Mutating a minibinder against a bacterial DUF1844 protein

The target is a bacterial DUF1844 domain-containing protein.

Target sequence: MEAPEKASQEEPREKKTAASAGLPEISFSAFVISLSTQALMHLGEIANPLSGKVETDIPVAKQLIDIIGVLREKTRGNLDSGEEKLMDDVLFDLRMRYVEAVKKK

Starting binder sequence: QKRRSKFLDKLVEGFKKIFKLIMEVDPDDEEEIEEFMEELEKIYEEVAEAAKDDGLNSKEIKKAIKQFFLQYFATIMSAKQEKKLLKKKKKKKQ

Backbone model:
Amino acid sequence: MEAPEKASQEEPREKKTAASAGLPEISFSAFVISLSTQALMHLGEIANPLSGKVETDIPVAKQLIDIIGVLREKTRGNLDSGEEKLMDDVLFDLRMRYVEAVKKK
Amino acid sequence: QKRRSKFLDKLVEGFKKIFKLIMEVDPDDEEEIEEFMEELEKIYEEVAEAAKDDGLNSKEIKKAIKQFFLQYFATIMSAKQEKKLLKKKKKKKQ
């Protein structure tokens, strides 16, 4: 569902991009954060918004972290410095959280 | 040398703050929703600042975080509203 319409005045930046290519501007960083957030949900760090509950699923969390790892390798040499740092930081942090989650179980 | 990322810590903290605040928001109360939106902005600015401190692209991160926090909020509010409607239909039938 979309955001409340009260704040619509901040959404229309698309008219101000002079070279709209017909695709939404989606950053690689947003994609990585999306995967990271899903991993965090399955690690038990964030409540699942559909159920309203923390639903830990360590095997799924590991799969998501491994997917990010595959993306890190497949994108090597094609990321800017900020994107590379994000990938490295996310993988290190999520792997640390995974280890801690396994130890608690 | 690897360093622990403050950005993910703040991201998790942000989602936890949002979740706590959302539990107190009535989906039919526009004033409470507006107050939540003001708090939401403060939260994603804090996460974006942590991203900047970590040397990440704070503009891209801020946009992404805002989108995901809003999506997270909208999902929870829609689920709350649906449950309210289902409870009203059950009471009418009984």

All structures and effects described here are computed predictions, not measurements, and may not reflect real binding.

In round 1, R3K/F15E is predicted to make the binder less sticky toward the target than the starting design, our first template. In binder helix 1, Phe15 packs against target Thr37 and Ile46. Glu15 hydrogen-bonds to Thr37 but loses Ile46, and the pose shifts. The binder's loop residue Arg3 only grazes target Phe92, so the lost aromatic packing is the likelier cause.

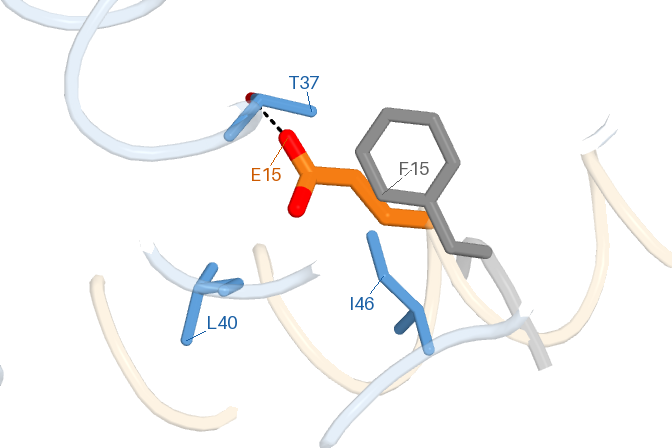
F15E near target Thr37, Leu40 and Ile46, with the old side chain gray, the new one orange and target residues blue. These views use one predicted model apiece and draw its polar contacts as dashes; the discussion ignores those that don't recur across predictions.

In round 2, L11I/A79M is predicted to lower affinity. Ile11 in binder helix 1, like the leucine it replaces, hardly reaches the target, while Met79 in helix 3 gains packing against target Leu50. However, binder Phe68 trades target Ala30 and Ile33 for Thr37, and binder Tyr72 loses target Met41. These rearrangements may outweigh the new contact.

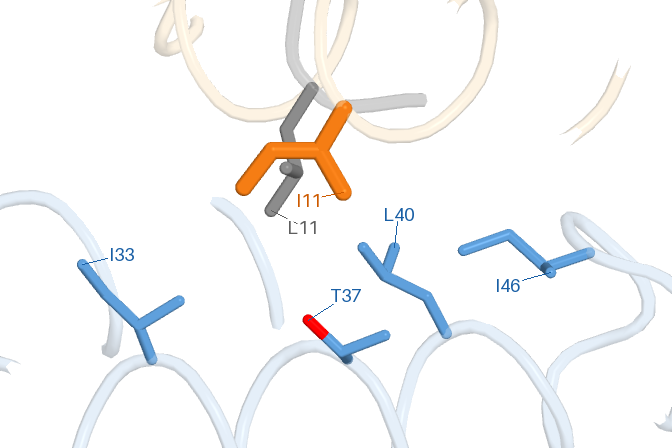
L11I near target Ile33, Thr37, Leu40 and Ile46.

Round 3's variant, L8F/F19Y, behaves as a weaker binder in the model. In binder helix 1, Phe8 keeps leucine's contacts with target Val90, Asp93 and Leu94 and adds Ser36 and Leu40. Tyr19 keeps target Ala47 and Gly52 and adds a hydrogen bond to the Gly52 backbone. Binder Val12 loses target Glu45, but the contacts offer no clear explanation for the decline.

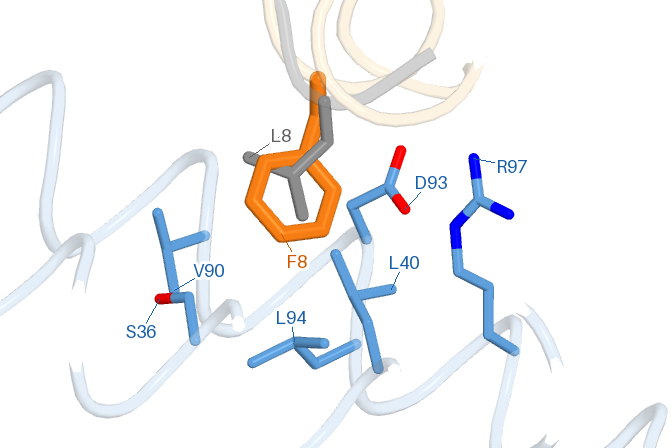
L8F among target Ser36, Leu40, Val90, Asp93 and Leu94.

In round 4, E60N is expected to loosen the binder's grip. Glu60, in binder helix 3, packs against target Ser27 and hydrogen-bonds to Ser29. The shorter asparagine scarcely reaches either. Losing these contacts seems to cost more than is gained by removing a negative charge near target Glu83.

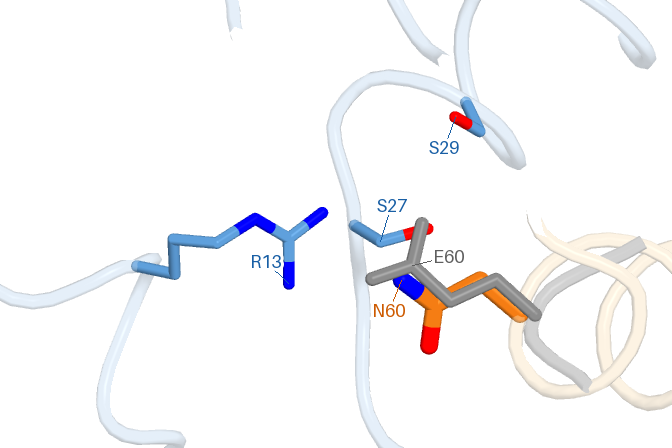
E60N near target Ser27 and Ser29.

Round 5's mutation, F7W, is computed to be affinity-lowering. Phe7, in binder helix 1, rests on target Ile33 and Leu86. Tryptophan keeps Leu86, reaches Val90 and hydrogen-bonds to Asp89, but leaves Ile33. Binder Ile61 also loses target Leu86, and binder Phe68 loses target Ala30, suggesting that the larger ring disturbs neighboring packing.

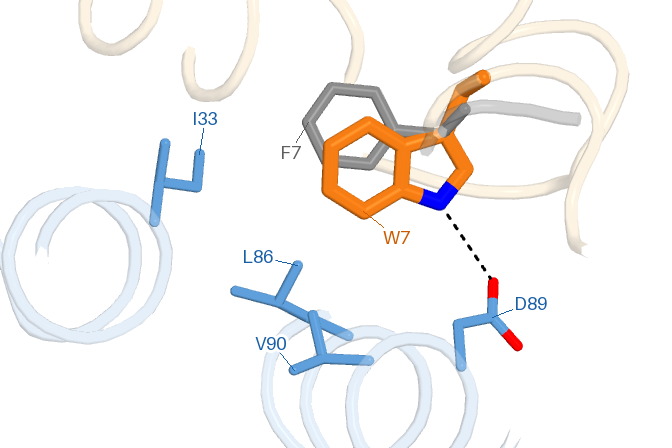
F7W among target Ile33, Leu86, Asp89 and Val90.

In round 6, F15K/E34K is modelled as a severely compromised binder. Binder Lys15 still packs against target Thr37 and Ile46 and hydrogen-bonds to Ser36 and Thr37, yet the pose shifts and binder Phe7, Val12 and Phe19 each lose packing. Position 34, in binder helix 2, has no steady contact before or after. A charged chain is probably a poor substitute for the Phe15 ring, though the mutations are not separated.

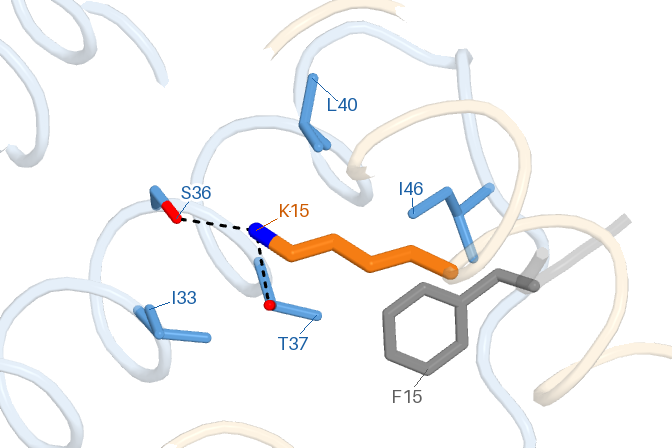
F15K near target Ser36, Thr37 and Ile46.

In round 7, D9K/E34R renders the binder less sticky in the prediction. Asp9, in binder helix 1, forms a salt bridge with target Arg97 while lying near the like-charged Asp93. Lysine removes that repulsion but gives up the bridge and brings a positive charge near Arg97, a plausible net loss. Binder position 34 again stays clear of the target.

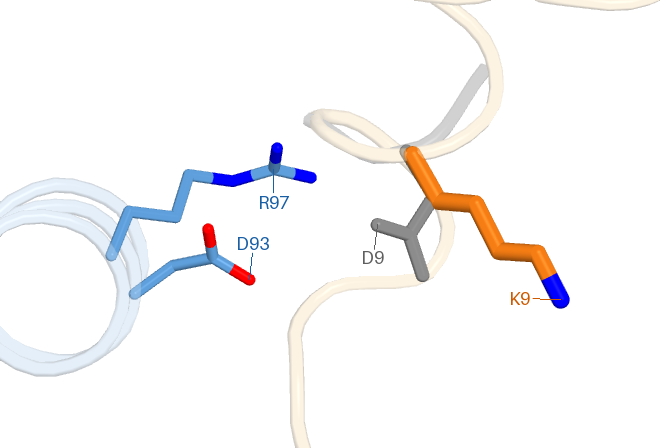
D9K near target Asp93 and Arg97.

Round 8's pair, F19W/Y72F, is predicted to lower affinity sharply. Binder Trp19 keeps the old contacts and adds target Pro49. In binder helix 3, Tyr72 packs against target Met41, Ile46 and Pro49 and hydrogen-bonds to the Ala47 backbone. Phenylalanine, lacking the hydroxyl, retains only Pro49. That hydroxyl may hold the ring in place, although the bulkier Trp19 could share the blame.

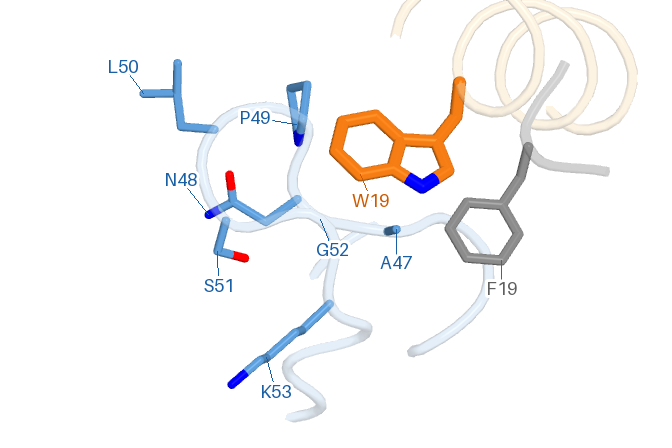
F19W near target Ala47, Pro49 and Gly52.

In round 9, L70P/Y72E behaves as a far poorer binder in the model. Binder Glu72 merely brushes target Pro49, giving up tyrosine's packing and backbone hydrogen bond. Binder position 70 has no steady target contact, but proline tends to disrupt helices and may distort helix 3. Either change could be costly.

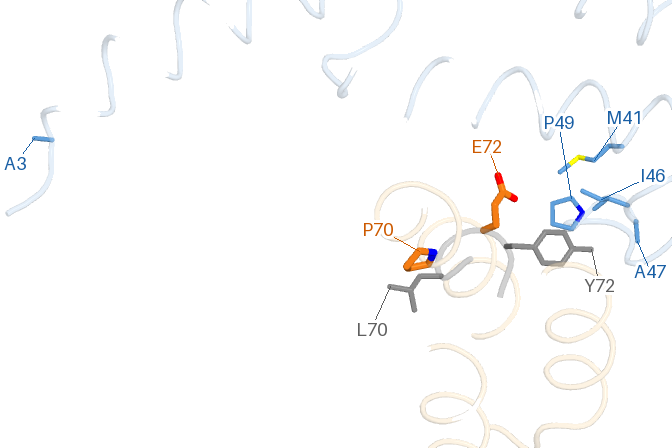
Y72E and L70P, with target Met41, Ile46, Ala47 and Pro49.

In round 10, L8M is predicted to make the binder stickier, and it becomes the template. Binder Met8 packs against target Asp93 and Leu94 but loses leucine's contact with Val90, so added contacts do not explain the gain. A flexible, unbranched chain may settle here more easily than leucine or the phenylalanine of round 3.

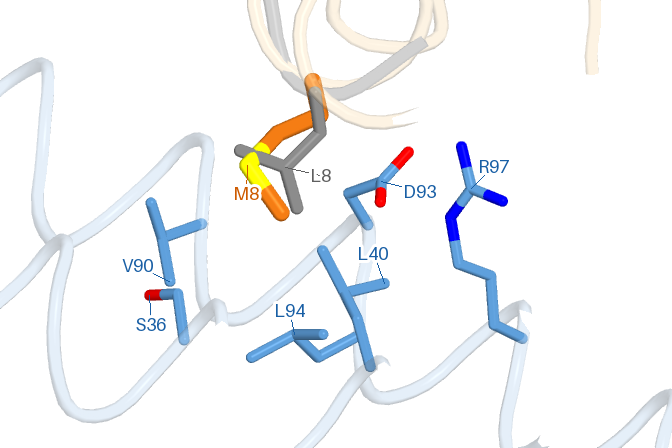
L8M near target Val90, Asp93 and Leu94.

Round 11's pair, S5D/L56Q, is computed to be strongly affinity-lowering, and the model cannot place the binder reliably. In the template, the binder's loop residue Ser5 lies at the edge of target Asp89 and Asp93, where another acid could be repelled. Leu56, in another binder loop, packs against target Lys85 and Leu86, which polar glutamine may suit less well. Without a trustworthy pose, both explanations are tentative.

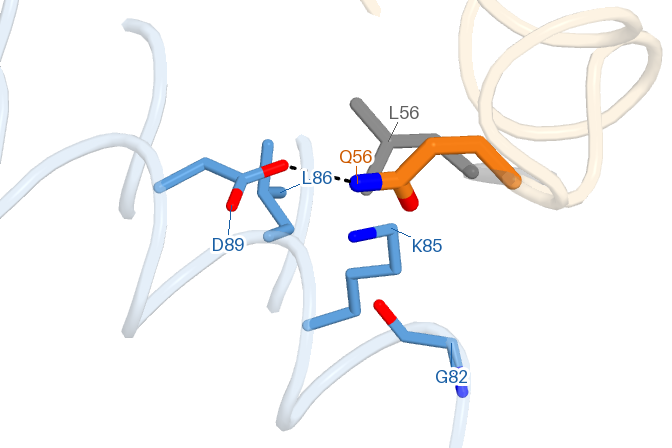
L56Q near target Lys85 and Leu86.

In round 12, K66E is modelled as a weaker binder than the template. Neither side chain at this position in binder helix 3 contacts the target steadily. The salt bridge between binder Arg4 and target Glu100 disappears, but nothing local accounts for the result.

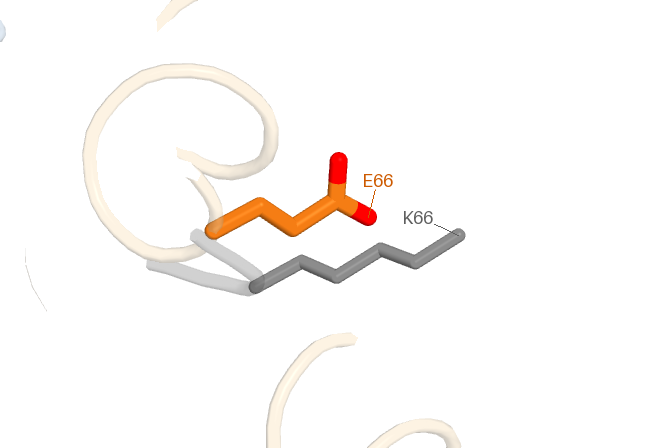
K66E, with no target residue close enough to be drawn.

In round 13, A64L/F68E is expected to tighten the binder's grip, and both mutations join L8M in the template. In binder helix 3, Ala64 touches only target Ala30, whereas leucine also covers Ser29 and Ile33. Binder Glu68 gives up phenylalanine's packing on target Ala30 and Ser34, keeps Ile33 and hydrogen-bonds to Thr37. Binder Glu60 loses target Ser29, and binder Phe7 loses target Ile33. Leucine may take over the nonpolar packing while glutamate supplies a polar partner, but the credit belongs to the pair.

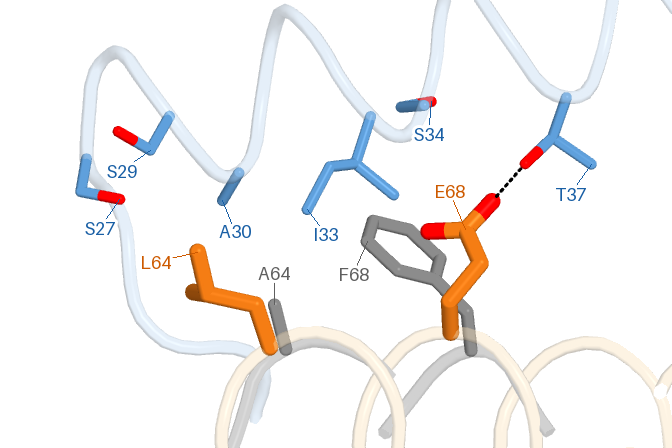
A64L and F68E near target Ser29, Ala30, Ile33, Ser34 and Thr37.

Round 14's pair, K2E/F15S, is predicted to lower affinity greatly. In the binder's N-terminal loop, Glu2 loses lysine's packing against target Phe92. The small Ser15 keeps target Ile46 but loses Thr37, and binder Phe19 moves from target Ala47 and Gly52 to Met41 and Ile46. As in rounds 1 and 6, replacing Phe15 appears to unsettle helix 1.

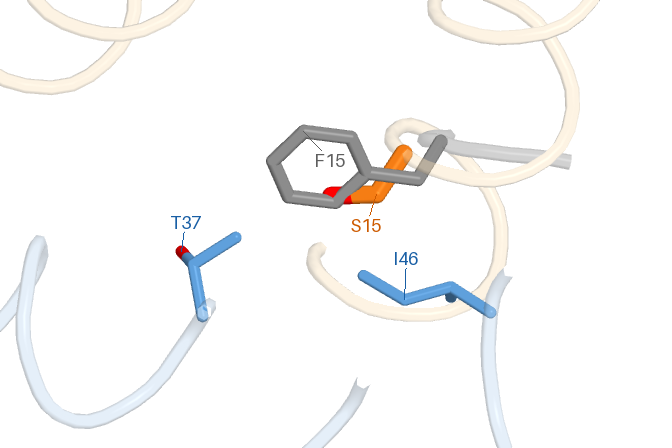
F15S near target Thr37 and Ile46.

In round 15, V12T behaves as a much weaker binder in the model. Val12, in binder helix 1, packs against target Leu40, which threonine only skims. Binder Met8 also loses Leu40, and binder Phe19 again leaves target Ala47 and Gly52. Since valine and threonine are similar in shape, the likely problem is a hydroxyl where a methyl group met a hydrophobic surface.

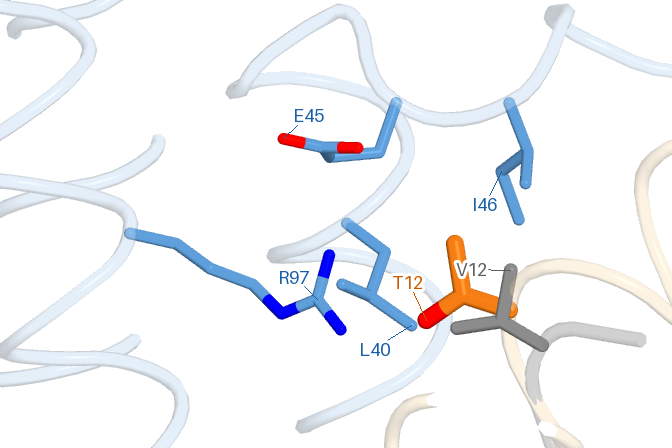
V12T near target Leu40, Glu45, Ile46 and Arg97.

In round 16, K2N leaves the binder about as sticky as the template in the prediction, and it is not carried forward. Binder Asn2 loses target Phe92, and binder Arg4 loses its salt bridge with target Asp93. Both contacts therefore seem dispensable. This points toward F15S as the main problem in round 14, although the negative charge of K2E is never tested alone.

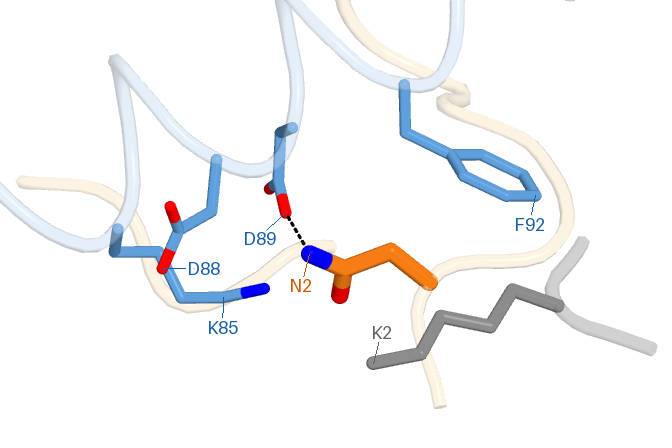
K2N near target Lys85, Asp88, Asp89 and Phe92.

The best design overall is L8M/A64L/F68E, which has a confidently modelled interface and is predicted to bind far better than the starting design.

Final binder sequence: QKRRSKFMDKLVEGFKKIFKLIMEVDPDDEEEIEEFMEELEKIYEEVAEAAKDDGLNSKEIKKLIKQEFLQYFATIMSAKQEKKLLKKKKKKKQ

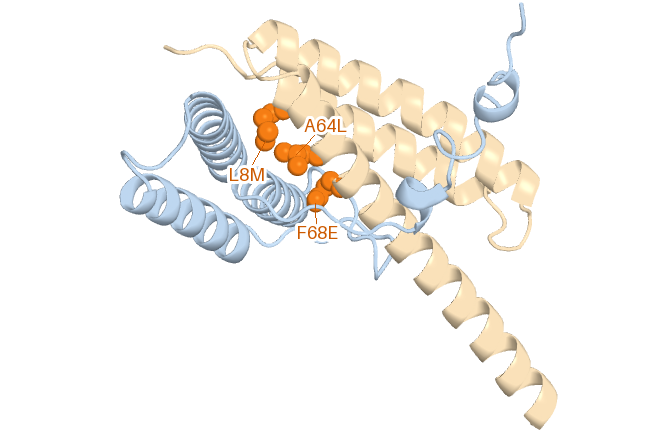
The final complex, with the target pale blue, the binder pale orange and side chains that differ from the start shown as orange spheres.

Against this target, the predictions favor well-fitted nonpolar side chains along binder helix 1: phenylalanine at 7 against target Leu86, methionine at 8 against target Leu40, Val90 and Leu94, valine at 12 against target Leu40, and phenylalanine at 15 against target Thr37 and Ile46. Binder Phe19 against target Ala47 and Gly52 and the binder's loop residue Leu56 against target Lys85 and Leu86 also appear worth keeping, though these positions and Phe15 are only changed alongside others.

On binder helix 3, the predictions favor leucine at 64 over target Ala30 and Ile33, paired with glutamate at 68 bonding to target Thr37. They also favor tyrosine at 72, whose ring meets target Met41, Ile46 and Pro49 while it hydrogen-bonds to the Ala47 backbone. Among the binder's charged residues, Asp9 facing target Arg97 is best retained, as are Glu60 and Lys66, for less clear reasons. Position 2 tolerates asparagine.

The predictions disfavor polar replacements at binder positions 12, 15 and 56, larger aromatics at 7, 8 and 19, and variants that lose Tyr72 or put proline in helix 3. An extra contact is no assurance of better predicted binding, especially when neighboring residues lose their packing in exchange.